A binder for this site on the polymerase nucleotidyl transferase domain-containing protein of Candidatus Acetothermia bacterium faces a mixed surface. Aliphatic side chains lie among glutamates and arginines, so covering the nonpolar area risks stripping water from charged groups that then need new partners.

The target sequence was: MKLLPEEKDWLDSFIGGIRRSFPGALERVMVFGSKARDDANHDSDLDVLVVLRGNEELKSRIRLLGYDLALGKDVVPSIVVYTVQEIEQRREHRSAFVEAVEREGVVVS

The starting binder, a 125-residue nanobody, was: QVQLVESGGGSVQAGGSLRLSCAASGRTISTYAMAWFRQAPGKERENVAVIRSDGGVTYYAESVKGRFTISRDNAKNTVYLQMNSLKPEDTAVYYCAANLFNLRGLSPEANYSYWGQGTQVTVSS

Structure prediction before any mutation:
Amino acid sequence: MKLLPEEKDWLDSFIGGIRRSFPGALERVMVFGSKARDDANHDSDLDVLVVLRGNEELKSRIRLLGYDLALGKDVVPSIVVYTVQEIEQRREHRSAFVEAVEREGVVVS
Amino acid sequence: QVQLVESGGGSVQAGGSLRLSCAASGRTISTYAMAWFRQAPGKERENVAVIRSDGGVTYYAESVKGRFTISRDNAKNTVYLQMNSLKPEDTAVYYCAANLFNLRGLSPEANYSYWGQGTQVTVSS
Repeated sequence: MKLLPEEKDWLDSFIGGIRRSFPGALERVMVFGSKARDDANHDSDLDVLVVLRGNEELKSRIRLLGYDLALGKDVVPSIVVYTVQEIEQRREHRSAFVEAVEREGVVVS
Repeated sequence: QVQLVESGGGSVQAGGSLRLSCAASGRTISTYAMAWFRQAPGKERENVAVIRSDGGVTYYAESVKGRFTISRDNAKNTVYLQMNSLKPEDTAVYYCAANLFNLRGLSPEANYSYWGQGTQVTVSS
């Protein structure tokens, strides 16, 4: 997986921001979609999955953090936030999304 | 959070057997892919076995295939590594590791979120 410089900078800032603002909340961060497959073009979103250990109430705050960090940058993040429990439930129901992330996703945190 | 504690290490003669255990707490291991890694002196940590969270699919390093078996007992929240036909080259610190996602095959240590402190295995000639 190769990210553009501004994408990598955004991603590092986002992960760092989550850890600073919500210590202990973060379970995993993955990149998925076309960037993870190395078939992205200039206009492709940066698809990011954030998995939380719990604290479902933090989802909107985490998405807002990520979108705020993208203001004025040449990056278009698409942020999905689930809890560990939600990943487990979706796997039990054979979610196409979870299967794709497990097949093609790239661990970035 | 998941806490992992390995046990069952020790010294054994070449050709012998050991069974390592990894007791998990905090969350059930049914959610996690579980792995064993080992690190011999002066070498990088290597992934030797993986068992997926769905319980049925296992992967092994070529150096241990046919000799080592990873298994899980979700009711006891424990992962095992049965090591048979041990060789001096198997001497290492063995680590249990956990990851939320079922990764493809063996993978580097960076892909695993939770780690035990390790247990020493020493195989004498």

All structures and outcomes here were computed, and none was measured in the laboratory. Numbering is sequential along each chain, with no antibody scheme. In each round, a script edited binder residues in the running best.

Round 1 tried Arg27Lys + Thr31Lys in CDR1. Arg27 had touched target Val84 and hydrogen-bonded to the backbone of target Arg53, while Thr31 had bonded to target Glu88 and Arg91. The variant ranked far worse than the start and could not be placed reliably on the target. Lysine may have been unable to reproduce those bonds.

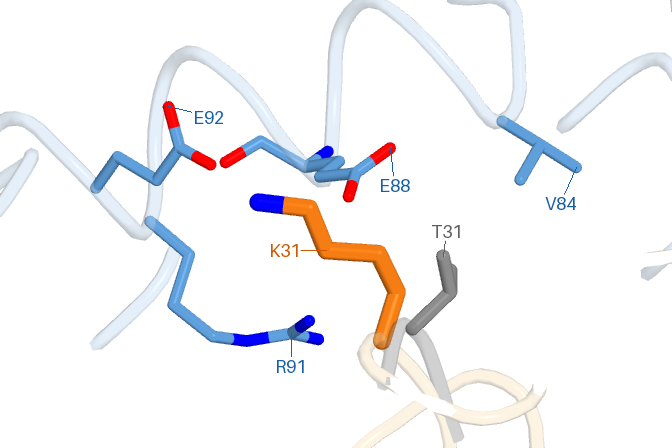
Thr31Lys overlaid on the earlier pose near target Glu88 and Arg91, with the old side chain gray, the new orange and target residues blue. Dashes in these pictures mark polar contacts in a single prediction; the text follows the consensus of the predictions, so the two can differ.

Round 2 made Ser113Lys + Tyr114Arg in CDR3. Ser113 had hydrogen-bonded to target Arg28, and Tyr114 to target Glu27 and Arg53. This design ranked better and became the running best. Arg114 formed a salt bridge with target Glu27, which perhaps outweighed two like-charge approaches: its own to target Arg53, and that of Lys113 to target Arg28. CDR1 also changed partners, with Arg27 leaving its old contacts and Tyr32 replacing Thr31 in bonding to target Glu88.

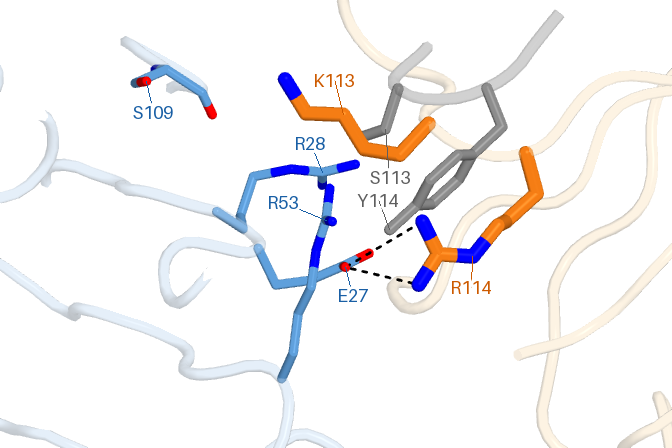
Ser113Lys + Tyr114Arg beside target Glu27, Arg28 and Arg53.

Round 3 tested Arg27Ser + Ala110Glu. Arg27 by now formed a salt bridge with target Glu88, whereas Ala110 had no stable contact. The result was a large predicted loss, with no dependable binding pose. Removing a positive charge while adding a negative one may have suited the target's glutamates poorly.

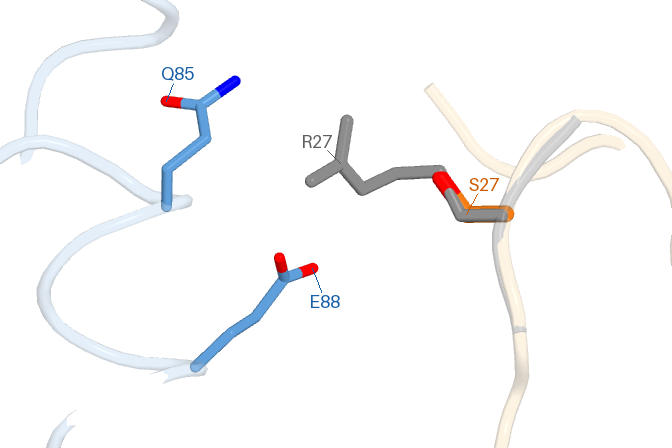
Arg27Ser overlaid on the earlier pose near target Gln85 and Glu88.

Round 4 introduced Arg27Ser + Asn99Pro, removing the same salt bridge and the hydrogen bond from Asn99 to target Arg28. The pair scored above the running best and was carried forward. The nanobody shifted: Ser27 and Tyr32 hydrogen-bonded to target Glu92, Thr31 reached target Arg94, and Pro99 grazed target Arg91. The new seating may explain the gain, though neither edit can be credited alone. Since serine was tolerated here, suspicion for round 3 fell on Ala110Glu.

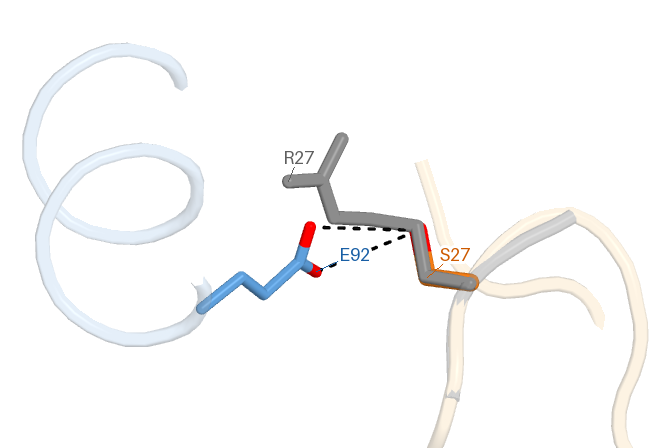
Arg27Ser beside target Glu92, with the old binder overlaid on the new pose.

Round 5 examined Ser27Gly + Thr31Tyr. Ser27 had bonded to target Glu92, and Thr31 had rested against target Arg91, Glu92 and Arg94. The modelled interaction got weaker. Tyr31 kept the same neighbours, but Gly27 made no lasting contact and binder Tyr32 stopped packing against target Glu92. The larger ring apparently did not repay the loss of the serine hydroxyl.

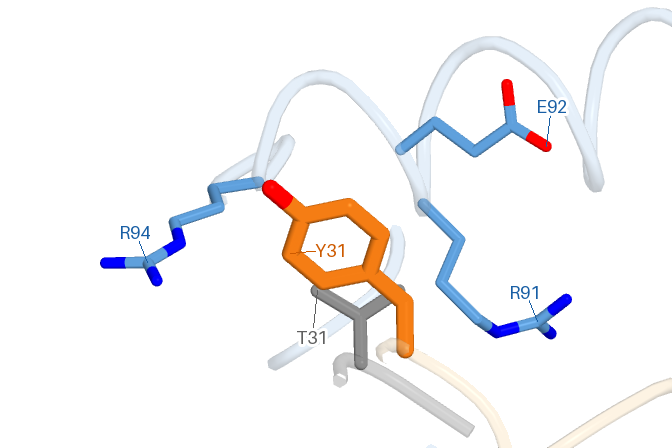
Thr31Tyr against target Arg91, Glu92 and Arg94.

Round 6 brought Leu100Glu + Arg114His. Leu100 had covered target Val84 and Ile87, its backbone bonding to target Arg91, and Arg114 now paired with target Glu88. The variant was a far poorer predicted binder, and its position was uncertain. Burying a carboxylate among aliphatic groups is costly, and mostly neutral histidine would probably not sustain the salt bridge.

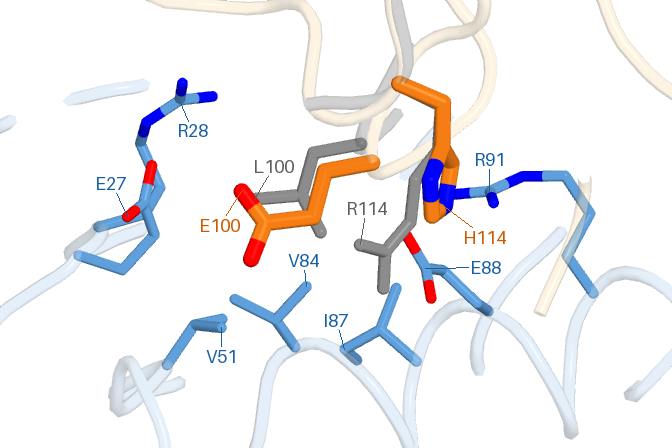
Leu100Glu + Arg114His overlaid on the earlier pose near target Val84, Ile87 and Glu88.

In round 7 the edits were Asn102Tyr + Arg114His. Asn102 had lain against target Glu102 and made a backbone hydrogen bond to it, while Arg114 bridged to target Glu88. The design scored far below the running best and found no convincing pose. Either the ring's bulk or the lost charge could have been responsible.

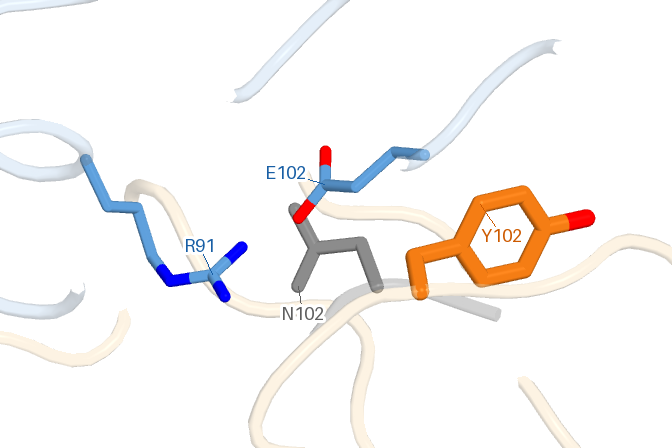
Asn102Tyr near target Arg91 and Glu102.

Round 8 combined Ser27Gly + Asn102Gln, changing the partners of target Glu92 and Glu102 respectively. A large predicted loss followed, without a reliable complex. Glycine had still allowed a pose in round 5, hinting that even one extra methylene at binder position 102 was hard to accommodate.

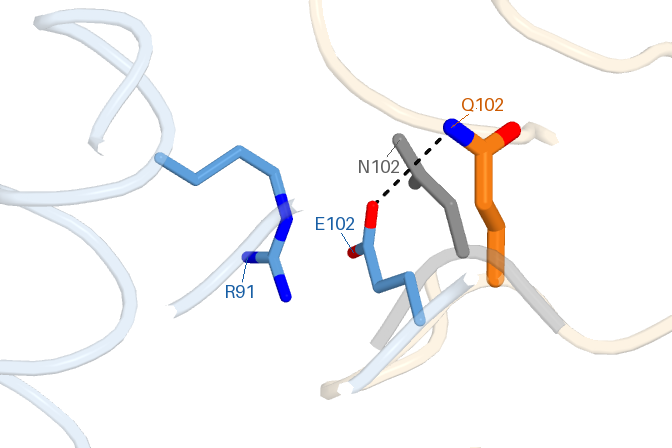
Asn102Gln near target Arg91 and Glu102.

Round 9 applied Ser107Thr + Pro108Ser to two CDR3 residues with no persistent target contact. The design ranked far better and became the running best. Neither new residue engaged the target steadily. Elsewhere, binder Asn111 lost a hydrogen bond to target Arg28, and binder Lys113 approached the like-charged target Arg53. These contacts do not explain the gain, although a change in the loop's preferred shape is possible.

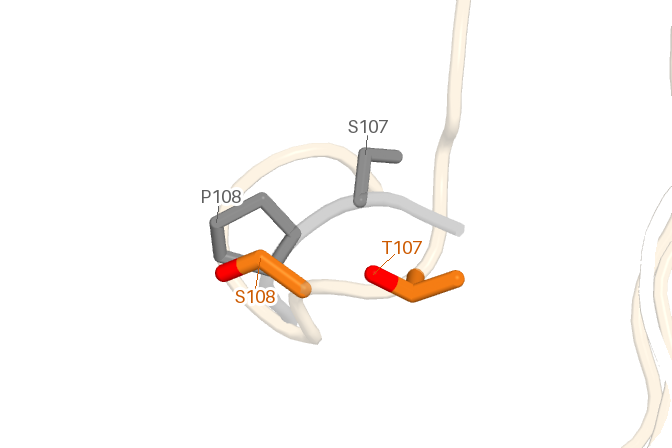
Ser107Thr + Pro108Ser, with no target residue near enough to draw.

Round 10 tried Phe101Lys + Ala110Tyr. Phe101 had nestled among target Met30, Leu49, Val51, Ile87, Val101 and Glu102, and the backbone of Ala110 now bonded to target Arg28. The modelled interaction became far weaker, leaving no clear pose. A charged amine was probably a poor occupant of this largely hydrophobic pocket, though the tyrosine may have contributed.

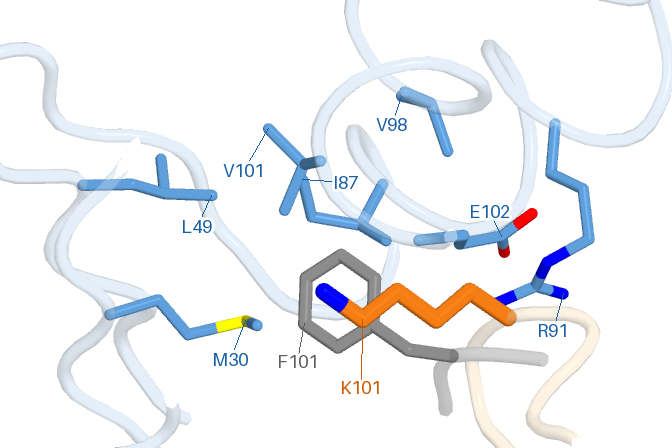
Phe101Lys overlaid on the earlier pose among target Met30, Leu49, Ile87 and Val101.

Round 11 made Leu100Pro + Phe101Leu. Leu100 had touched target Arg28, Val84, Ile87 and Arg91, next to the pocket holding Phe101. The variant ranked far worse and could not be positioned with confidence. Both replacements were nonpolar, suggesting that size and backbone geometry mattered as well as hydrophobicity.

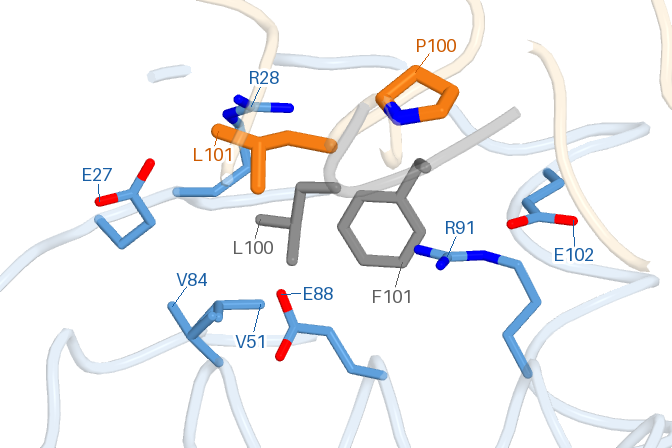
Leu100Pro + Phe101Leu overlaid on the earlier pose near target Arg28, Val51 and Val84.

Round 12 tested Thr31Ser + Asn102Tyr. Thr31 had contacted target Arg91, Glu92 and Arg94, and Asn102 had adjoined target Glu102. This pair scored far below the running best, with its placement unresolved. Serine removes only a methyl group, so the tyrosine seemed the likelier cause.

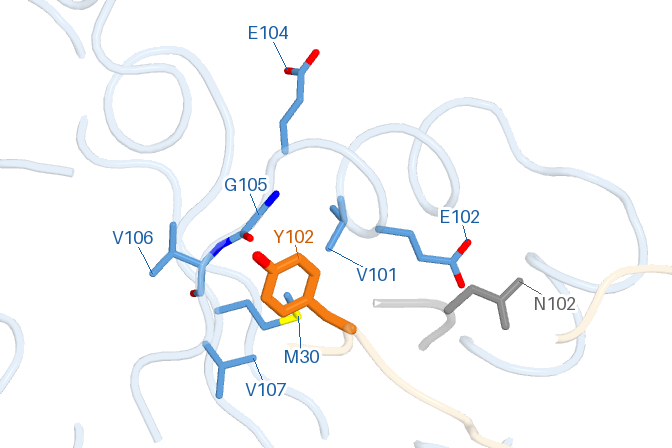
Asn102Tyr overlaid on the earlier pose near target Met30, Val101 and Glu102.

Round 13 altered the same contacts with Thr31Tyr + Asn102Tyr. It too gave a large predicted loss and no trustworthy pose. Tyr31 had preserved its packing in round 5, which again pointed to crowding at binder position 102, although that edit was never made alone.

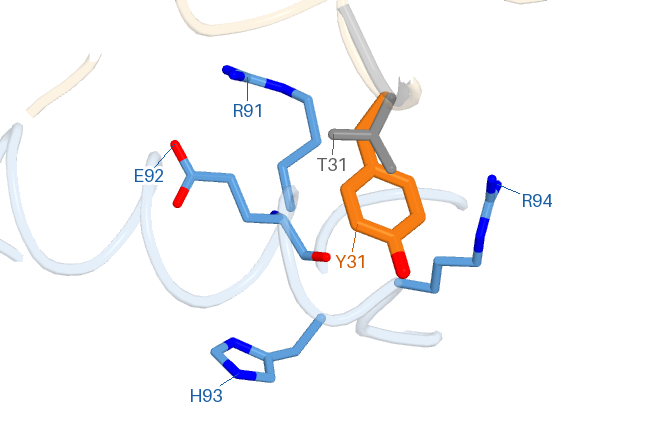
Thr31Tyr overlaid on the earlier pose near target Arg91, Glu92 and Arg94.

Round 14 introduced Tyr32Asp + Ala110Tyr. Tyr32 had leaned on target Arg91 and Glu92, hydrogen-bonding to the latter, and Ala110 had its backbone bond to target Arg28. The outcome was a far poorer predicted binder with no settled orientation. Aspartate would remove the ring's packing and might repel the glutamate, but added bulk at binder position 110 could also have hurt.

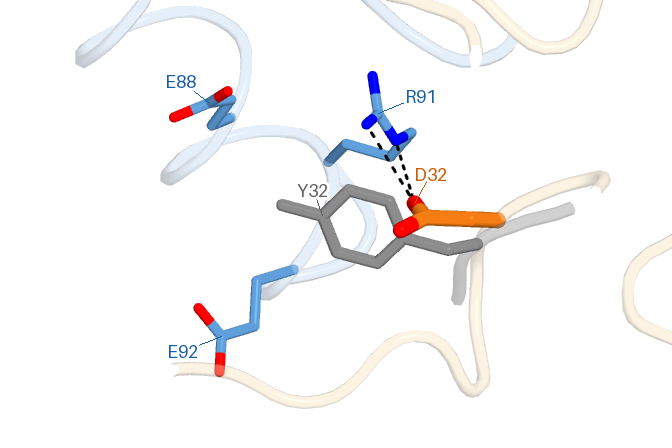
Tyr32Asp beside target Glu88, Arg91 and Glu92.

Round 15 examined Ser27Arg + Phe101Val, replacing a hydrogen-bond partner of target Glu92 and the ring in the hydrophobic pocket. The design ranked far worse. Arg27 formed a salt bridge with target Glu92, but binder Val101 touched only target Glu102. Binder Leu100 gained contact with target Val51, and binder Leu103 with target Met30 and Glu102. These additions apparently could not make up for the missing ring.

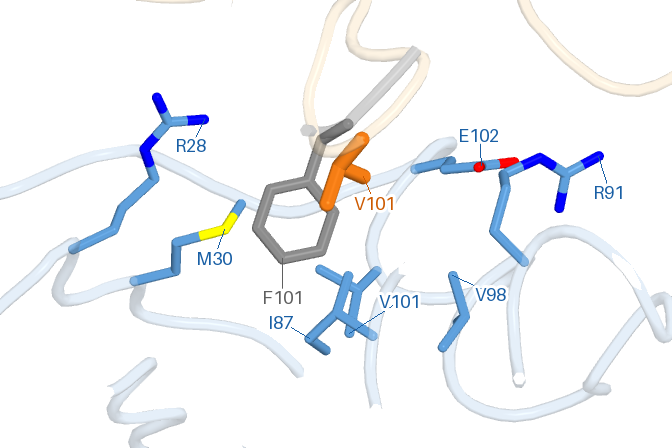
Phe101Val with target Met30, Ile87, Val101 and Glu102.

Round 16 paired Leu100Pro + Arg114Tyr. Leu100 had packed against target Arg28, Val84 and Ile87, and Arg114 had bridged to target Glu88. The predicted loss was large, and no reliable pose emerged. Proline may have distorted the loop, while restoring the original tyrosine gave up a charge pair.

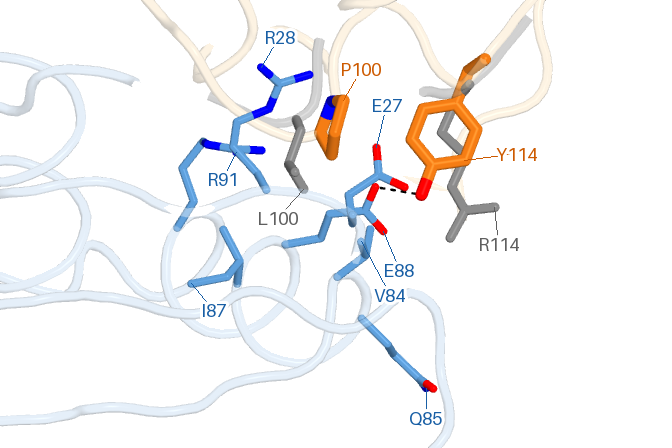
Leu100Pro + Arg114Tyr near target Val84, Ile87 and Glu88.

Round 17 tried Leu103Trp + Asn111Gln. Leu103 had only brushed target Arg28, Met30, Glu102 and Val107, and Asn111 had lightly touched target Arg28. The variant scored below the running best. Trp103 packed against target Met30, Val101, Glu102 and Val107, while Gln111 had no steady partner. However, binder Leu100 lost target Arg28 and binder Phe101 lost target Leu49, so new packing at the rim may have unseated the centre.

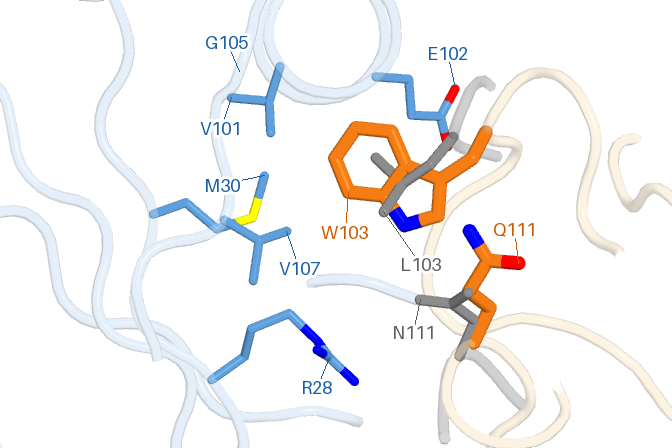
Leu103Trp + Asn111Gln near target Arg28, Met30, Glu102 and Val107.

The best design overall came from round 9 and ranked far better than the start, with a confidently predicted interface. It carried Arg27Ser + Asn99Pro + Ser107Thr + Pro108Ser + Ser113Lys + Tyr114Arg.

Its sequence was: QVQLVESGGGSVQAGGSLRLSCAASGSTISTYAMAWFRQAPGKERENVAVIRSDGGVTYYAESVKGRFTISRDNAKNTVYLQMNSLKPEDTAVYYCAAPLFNLRGLTSEANYKRWGQGTQVTVSS

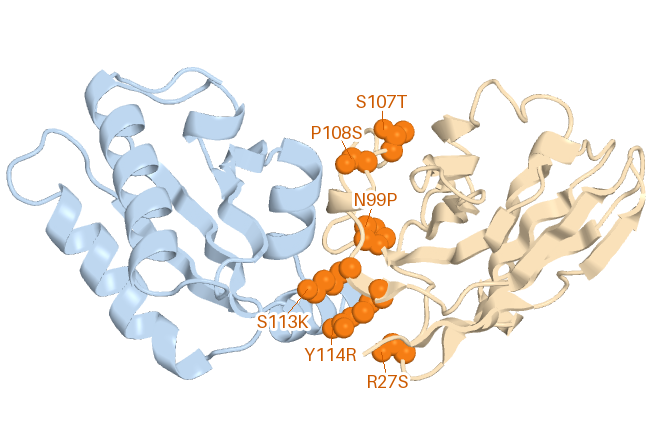
The final complex, with the target pale blue, the binder pale orange and side chains that differ from the start as orange spheres.

For this target, the predictions favor a hydrophobic centre in CDR3: Leu100 over target Val84 and Ile87, the aromatic Phe101 deep in the adjoining pocket, and a compact Asn102 against target Glu102. Around that centre they favor polar partners for the acidic groups, with binder Ser27 and Tyr32 hydrogen-bonding to target Glu92, Thr31 packing alongside them, and binder Lys113 and Arg114 forming salt bridges with target Glu27 and Glu88 respectively. Binder Thr107 and Ser108 are favored together despite lacking steady contacts.

Because the edits came in pairs, warnings about single positions remain inferences. On the binder, the predictions argue against charge or proline at 100, smaller or charged residues at 101, larger residues at 102, 103 or 110, aspartate at 32, glycine at 27, and loss of the positive charge at 114.